Q: What is the starting design, and how does it sit on its target?

A: It is an 80-residue minibinder against a DUF1857-domain-containing protein from Jaapia argillacea. The structures and outcomes here are all computed predictions, with no measurement of binding behind them.

Target: MNYRPGASPNLIAINETYNDHDCSHSHRFAQISQSQLWEALKIKARKPIGFIGAFKECTGISEYENGLVRRAVTTTGTVTTEDVTFVEPTWVHFKSRGDGKEVFNVISLSTDEQGRLLLTYSFNRTEPGVQPGSEEEKELSRNWVKIAGGAVEQSIKKVEELVKEGKL

Starting binder: MTSEEWKEELLERLREWVERRRREGYRSGPSVIHIQDLNDPEGGLPVQMPPLRGPEDMAELHRFIREALREILERRRRRR

Predicted starting complex, target first:
């Protein structure tokens, strides 16, 4: 609903107060700001459960000014140690120490008068033994397209929840 | 033209960027980006591309997206 509603994507305002407060008609679903989205990505880097369905556990190992090292356990039991780098206010870079796979979560804000906000997830997914150009590779790619889209949608839904709850 | 037209134009420019990287010798692989406009829930722009090799490649892509958006949206504004 929040990411694919039948209603306007920009704003939905609902007044929950007693009916004497007539400014309520301006309460539409709040637009997410770049600052809110950036704070959310920092939260997600530390606690990805709730933003993405792929993780069972995630624990910080160390913290530093522009990043952290984390240990994550996937729902399939895979354990990874990742170097996380924050390039404020634009992206978070995740690099797995074991296999060197990389993920980016990127915020782009256009410089036009509307200030369009884009969230981009990038996944480098290769599989040993899968030949370039094969039907198996094409099938994997279609699956990863779906996974990436679902991850972005779930993440945005979580951000919207946090904004609505006043936590962002 | 609808709000979808700038997304289609951005996608076309991204395809050109991807083709340039392929000519530069990047190998094929199941690498994916998904771009989502938070002001428009009508879906995102999934783009399949060669792997991004570290933050320098992402910085190049990020600059490309921002510049393309600026050019596309400025052109649309001037048509008003």
């Amino acid at each position: 609903m929040n990411y694919r509603p039948g209603a306007s994507p920009n704003l939905i305002a609902i007044n929950e107060t007693y009916n004497d407060h007539d400014c309520s008609h301006s309460h539409r679903f709040a637009q997410i700001s770049q600052s809110q989205l950036w704070e959310a990505l920092k939260i997600k880097a530390r606690k990805p459960i709730g933003f993405i369905g792929a993780f069972k556990e995630c624990t910080g190992i160390s913290e530093y000014e522009n990043g952290l090292v984390r240990r994550a356990v996937t729902t399939t039991g895979t354990v990874t140690t990742e170097d996380v780098t924050f390039v404020e206010p634009t992206w978070v870079h995740f690099k797995s120490r074991g296999d060197g796979k990389e993920v980016f979560n990127v915020i782009s804000l256009s410089t036009d008068e509307q200030g369009r906000l884009l969230l981009t997830y990038s996944f480098n997914r290769t599989e040993p033994g899968v030949q370039p150009g094969s039907e198996e590779e094409k099938e994997l790619s279609r699956n990863w397209v779906k996974i990436a889209g679902g991850a972005v949608e779930q993440s945005i839904k979580k951000v919207e929840e946090l904004v609505k709850e006043g936590k962002l | 033209m609808t709000s979808e037209e700038w997304k289609e134009e951005l996608l076309e420019r991204l395809r050109e960027w991807v083709e340039r990287r392929r000519r530069e010798g990047y190998r094929s692989g199941p690498s994916v980006i998904h771009i989502q406009d938070l002001n428009d829930p009508e879906g995102g722009l999934p783009v399949q591309m060669p792997p991004l090799r570290g933050p320098e490649d992402m910085a190049e892509l990020h600059r490309f997206i921002r510049e393309a958006l600026r050019e596309i949206l400025e052109r649309r504004r001037r048509r008003r």

The binder's first strand pairs with a target strand: Val32, His34, Gln36 and Leu38 form backbone hydrogen bonds with target Phe123, Tyr121, Leu119 and Leu117. Their side chains reach a target helix running through Trp144, Val152 and Ile156. The binder's second helix lays Met58 and His62 across the target's sheet.

Q: What does mutating binder asparagine 39 to aspartate do?

A: Predicted affinity is about the same. This loop residue gives up a hydrogen bond to the backbone of target Leu117, and the aspartate only grazes target Arg116. The starting sequence remains the working design.

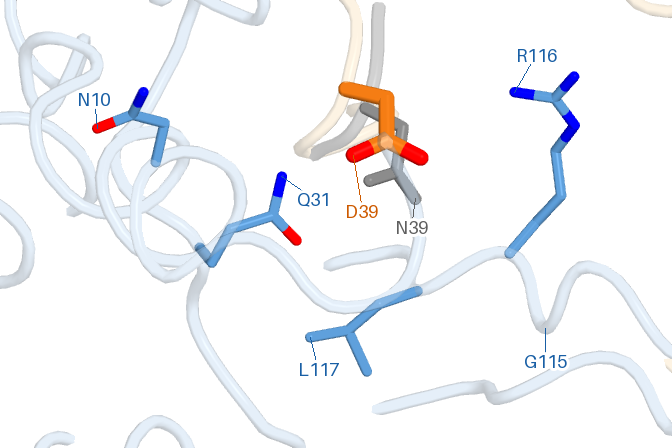
Asparagine 39 to aspartate near target Arg116 and Leu117, with the old side chain gray, the new one orange and target residues blue. Throughout, dashed lines are the polar contacts of just the one model drawn; the text goes by what most predictions agree on, which may be fewer bonds.

Q: And glutamine 48 to methionine with proline 51 to leucine?

A: The model finds binding about as likely as before. Met48, in the second strand, and Leu51, in a loop, turn glancing contacts with target Ser141 and Asn124 into packing as the pose shifts. Greasy side chains may gain little against these polar partners. Neither is kept.

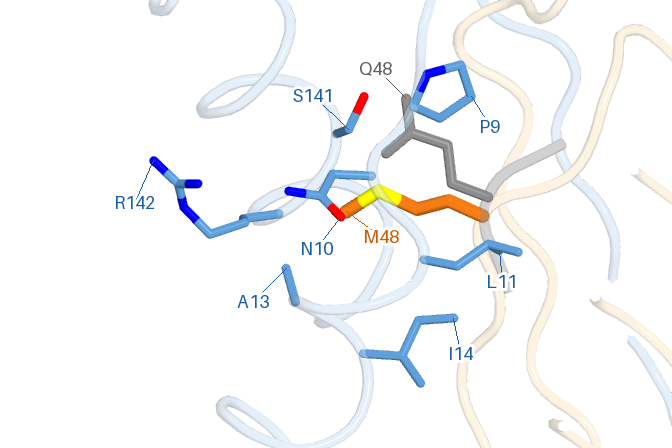
Glutamine 48 to methionine near target Ser141, with the old binder laid onto the new pose.

Q: What about histidine 34 to tyrosine with methionine 58 to leucine?

A: This candidate is far less likely to bind, by the model, which cannot place it reliably. Binder His34 fits against target Ala148, Gly149 and Val152, where tyrosine may be too large. Binder Met58 lies on target Trp91, Phe104 and Val106, which branched leucine may fit poorly. Either mutation could be responsible.

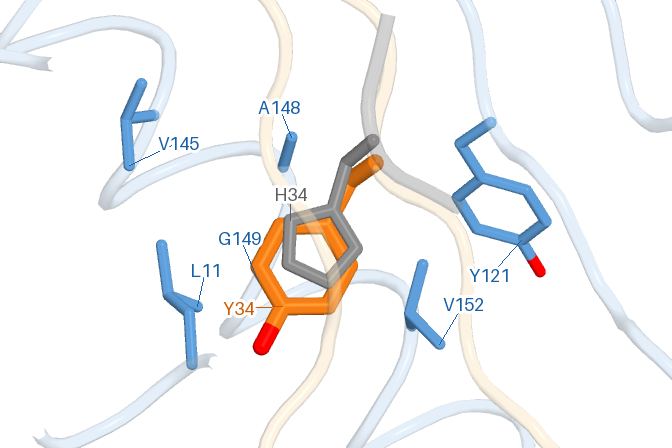
Histidine 34 to tyrosine beside target Ala148, Gly149 and Val152.

Q: How does histidine 62 to tryptophan fare?

A: Predicted affinity is lower. The histidine packs against target Thr90, Trp91 and Val106 and hydrogen-bonds to Ser108. Tryptophan loses all this and meets target Ile14 in a shifted pose, suggesting that its ring is too bulky here.

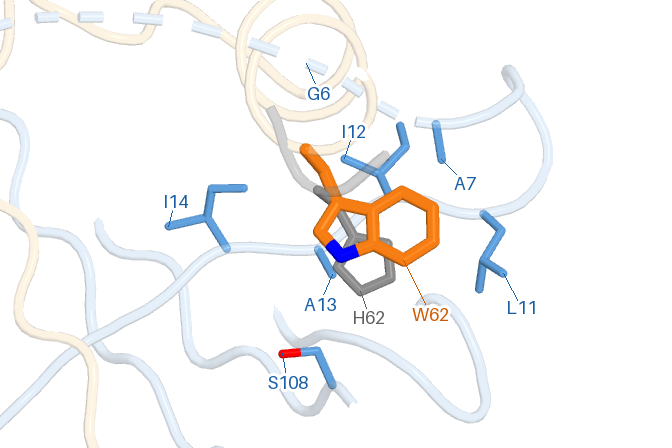
Histidine 62 to tryptophan with target Ile14 and Ser108.

Q: And methionine 58 to glutamate?

A: By the model, binding is less likely. Glutamate still reaches target Trp91 and Phe104 but loses Val106. The pose moves, and binder Gly54 loses its hydrogen bond to target Glu102. Placing a charge on this hydrophobic patch is probably costly.

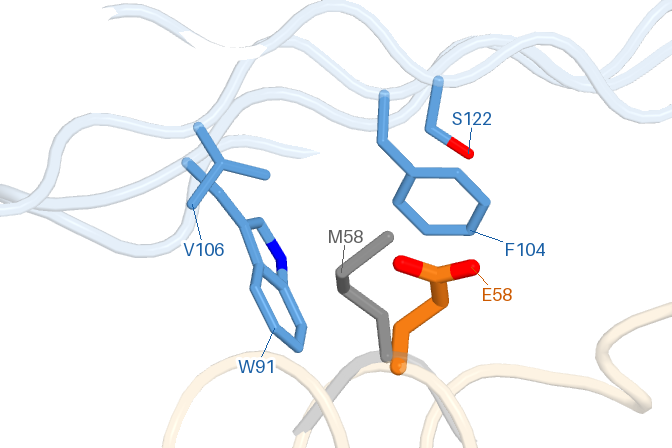
Methionine 58 to glutamate against target Trp91, Phe104 and Val106.

Q: What of isoleucine 65 to leucine with leucine 73 to isoleucine?

A: The pair has lower predicted affinity. Both sit in the second helix: position 65 stays at the interface's fringe, and position 73 still meets target Asp112. The pose shifts and binder Arg77 gains a salt bridge to Asp112, so the contacts do not explain the drop.

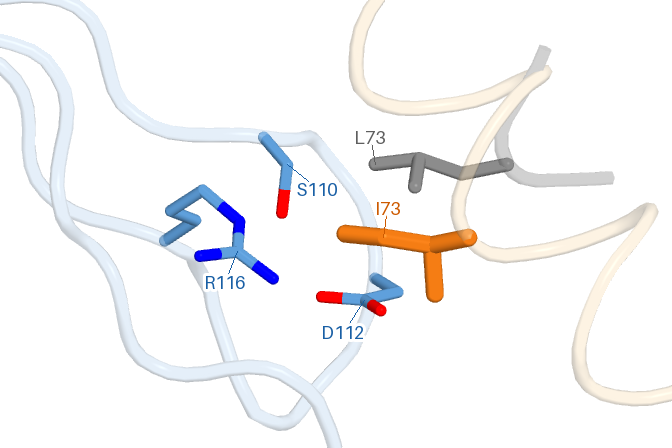
Leucine 73 to isoleucine near target Ser110, Asp112 and Arg116.

Q: What happens with leucine 52 to isoleucine?

A: Predicted affinity is much higher, and this becomes the working design. The loop leucine only brushes target Glu102, Ser122 and Asn124, whereas isoleucine packs against Phe104. Branching closer to the backbone seems to bring its hydrophobic bulk onto that aromatic ring. Binder Val32 also gains packing with target Phe123.

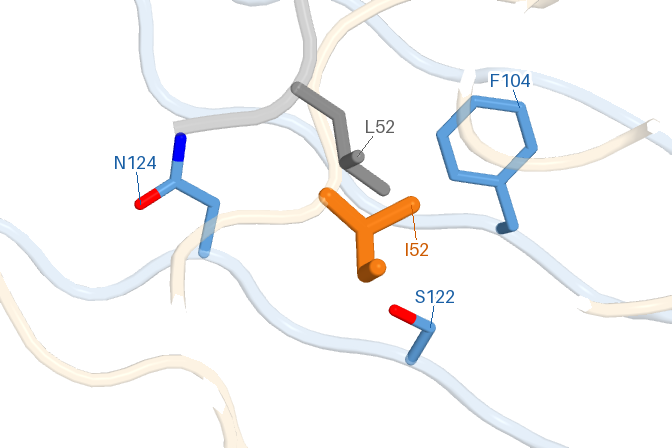
Leucine 52 to isoleucine among target Phe104, Ser122 and Asn124.

Q: And proline 30 to leucine with isoleucine 33 to leucine?

A: The model rates this candidate more likely to bind, and both mutations carry forward. Leu30, just before the first strand, keeps the backbone bond to target Arg125 and packs on Glu137 and Ser141. Leu33 covers target Thr120 as well as Ser122. The pose shifts, and binder Gln48 hydrogen-bonds to target Ser141. Fuller packing may explain the gain, but neither mutation can be credited alone.

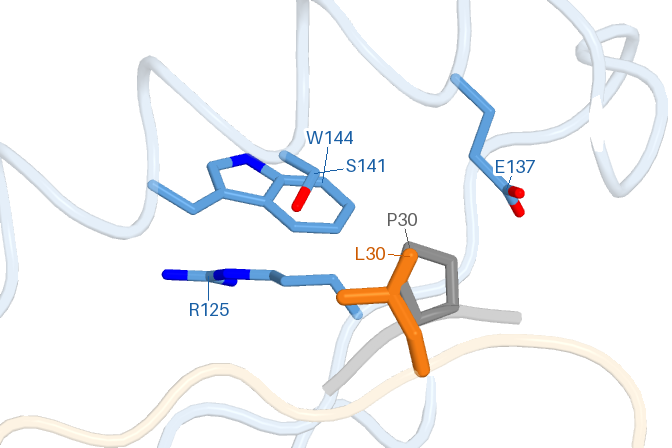
Proline 30 to leucine near target Arg125, Glu137 and Ser141.

Q: What about tryptophan 17 to tyrosine with histidine 62 to asparagine?

A: Predicted affinity hardly moves, so the working design stands. Position 17, in the first helix, has no lasting target contact either way. Asn62 loses target Thr90 and Trp91 but keeps Val106 and the hydrogen bond to Ser108. Given the tryptophan result, modest size and that bond may be what matter at position 62.

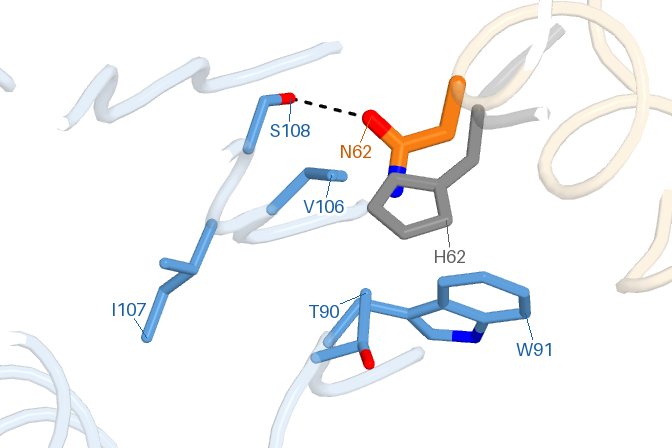
Histidine 62 to asparagine beside target Val106 and Ser108.

Q: And glutamine 48 to glutamate?

A: Binding is about equally likely, by the model, and the mutation is not adopted. Either side chain hydrogen-bonds to target Ser141. Binder Leu30 gains backbone bonds to target Thr126 and trades Glu137 for Leu140, with no evident net benefit.

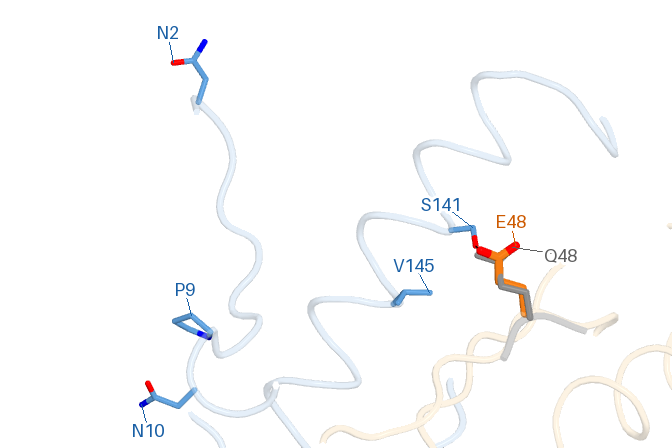
Glutamine 48 to glutamate near target Ser141 and Val145.

Q: How about glutamate 42 to arginine with glycine 54 to serine?

A: These loop mutations give lower predicted affinity. Arg42 loses the glutamate's contact with target His25. Ser54 loses the glycine's backbone bond to target Glu102, and binder Ile52 loses one to target Asn124. The loop may need glycine's flexibility, though the two effects cannot be separated.

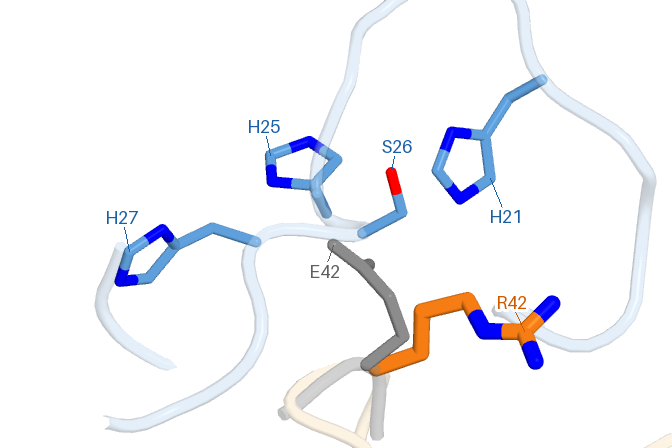
Glutamate 42 to arginine near target His25 and His27.

Q: What do serine 28 to lysine and asparagine 39 to phenylalanine do?

A: They make binding much less likely, by the model, and leave no dependable pose. Binder Ser28 only skims target Thr126, while binder Asn39 bonds to the backbone of target Leu117. Phenylalanine's side chain cannot make that bond and may crowd the end of the paired strands, but the lysine could also contribute.

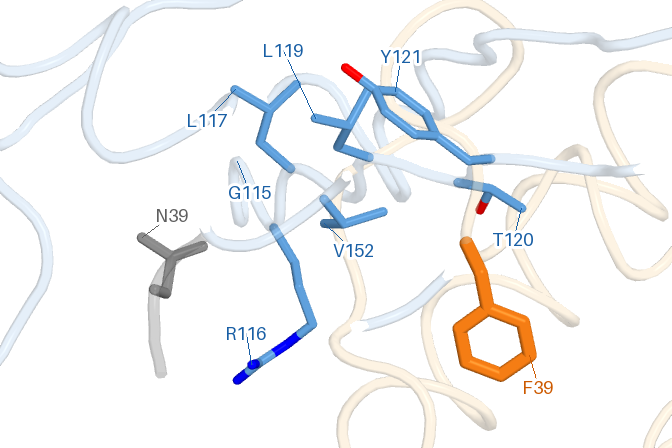
Asparagine 39 to phenylalanine near target Arg116 and Leu117, with the variant laid onto the earlier design's pose.

Q: What about asparagine 39 to aspartate together with glutamine 48 to glutamate?

A: Predicted affinity is higher, making this the working design. In a shifted pose, Asp39 exchanges the bond to target Leu117 for a salt bridge with Arg116, while Glu48 holds target Ser141. Binder Leu30 again bonds to target Thr126. Each mutation was neutral alone, though aspartate was tried on the starting design, where it formed no salt bridge. Its value seems to depend on the surrounding sequence.

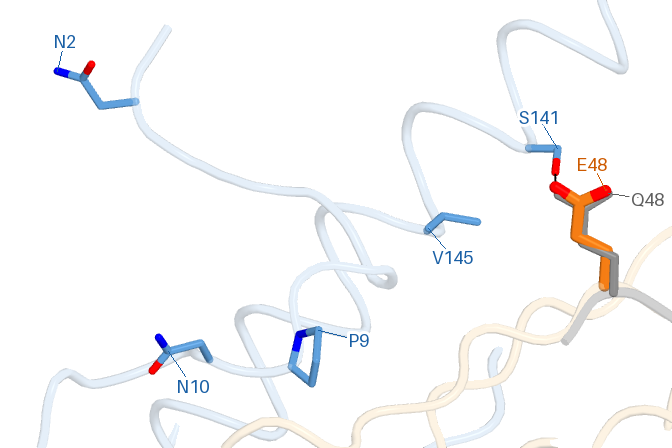
Glutamine 48 to glutamate with target Asn10, Ser141 and Val145.

Q: And serine 3 to threonine with proline 55 to lysine?

A: There is little change in predicted affinity, and neither is retained. Position 3 makes no consistent target contact. Lys55, in the second helix, only grazes target Trp91 and Phe104, as proline does, along with Val87.

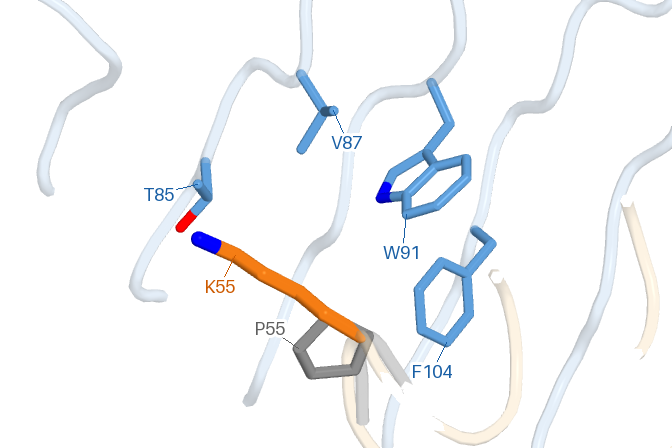
Proline 55 to lysine near target Val87, Trp91 and Phe104.

Q: What of isoleucine 35 to phenylalanine with aspartate 37 to leucine?

A: Predicted affinity is far lower. In the first strand, Phe35 meets the same target residues as isoleucine, Leu118 and Thr120. Leu37 packs on target Arg116 but cannot form the aspartate's salt bridge, and binder Leu30 loses its bonds to target Thr126. The missing charge is a plausible cause, though the larger ring may share the blame.

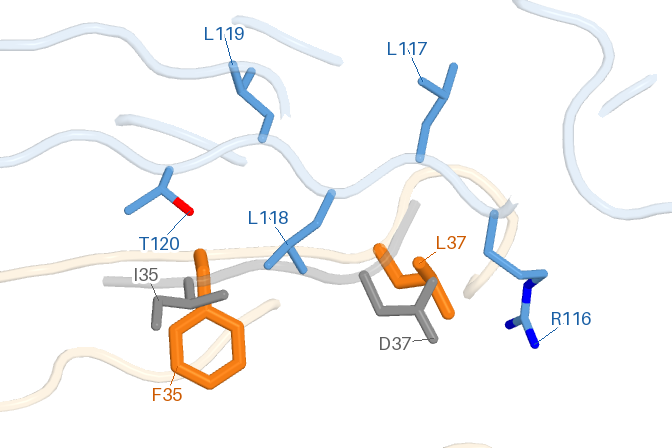
Isoleucine 35 to phenylalanine and aspartate 37 to leucine beside target Arg116, Leu118 and Thr120.

Q: Which design is best overall?

A: The one combining proline 30 to leucine, isoleucine 33 to leucine, asparagine 39 to aspartate, glutamine 48 to glutamate and leucine 52 to isoleucine. Its predicted affinity is much higher than the starting design's, and its interface is modelled with confidence.

Final binder: MTSEEWKEELLERLREWVERRRREGYRSGLSVLHIQDLDDPEGGLPVEMPPIRGPEDMAELHRFIREALREILERRRRRR

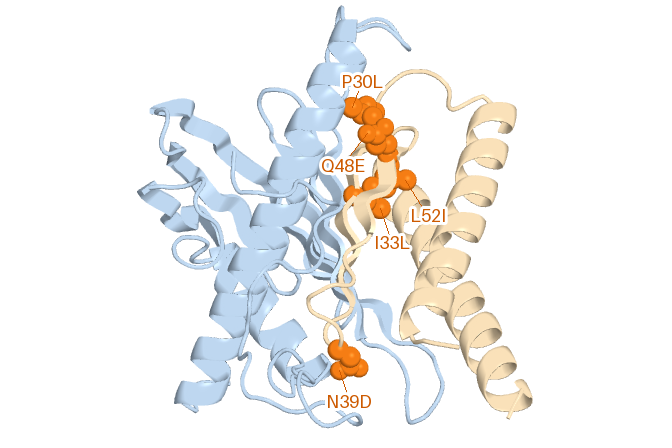
The final complex, with the target pale blue, the binder pale orange and side chains that differ from the start as orange spheres.

Q: So what does this target want from a binder?

A: The predictions favor a strand paired along target residues 117 to 123, with binder Val32, His34, Gln36 and Leu38 reaching the adjacent helix and aliphatic side chains at binder positions 30, 33 and 35. They favor binder Ile52 and Met58 on the hydrophobic patch around target Phe104, acidic Asp37 and Asp39 facing target Arg116, and modest hydrogen-bonding side chains at binder positions 48 and 62 for target Ser141 and Ser108.

They disfavor glutamate at binder position 58 and tryptophan at 62. Less certainly, since these mutations came in pairs, they argue against large aromatics at 34, 35 or 39, removing the charge at 37, and replacing Gly54.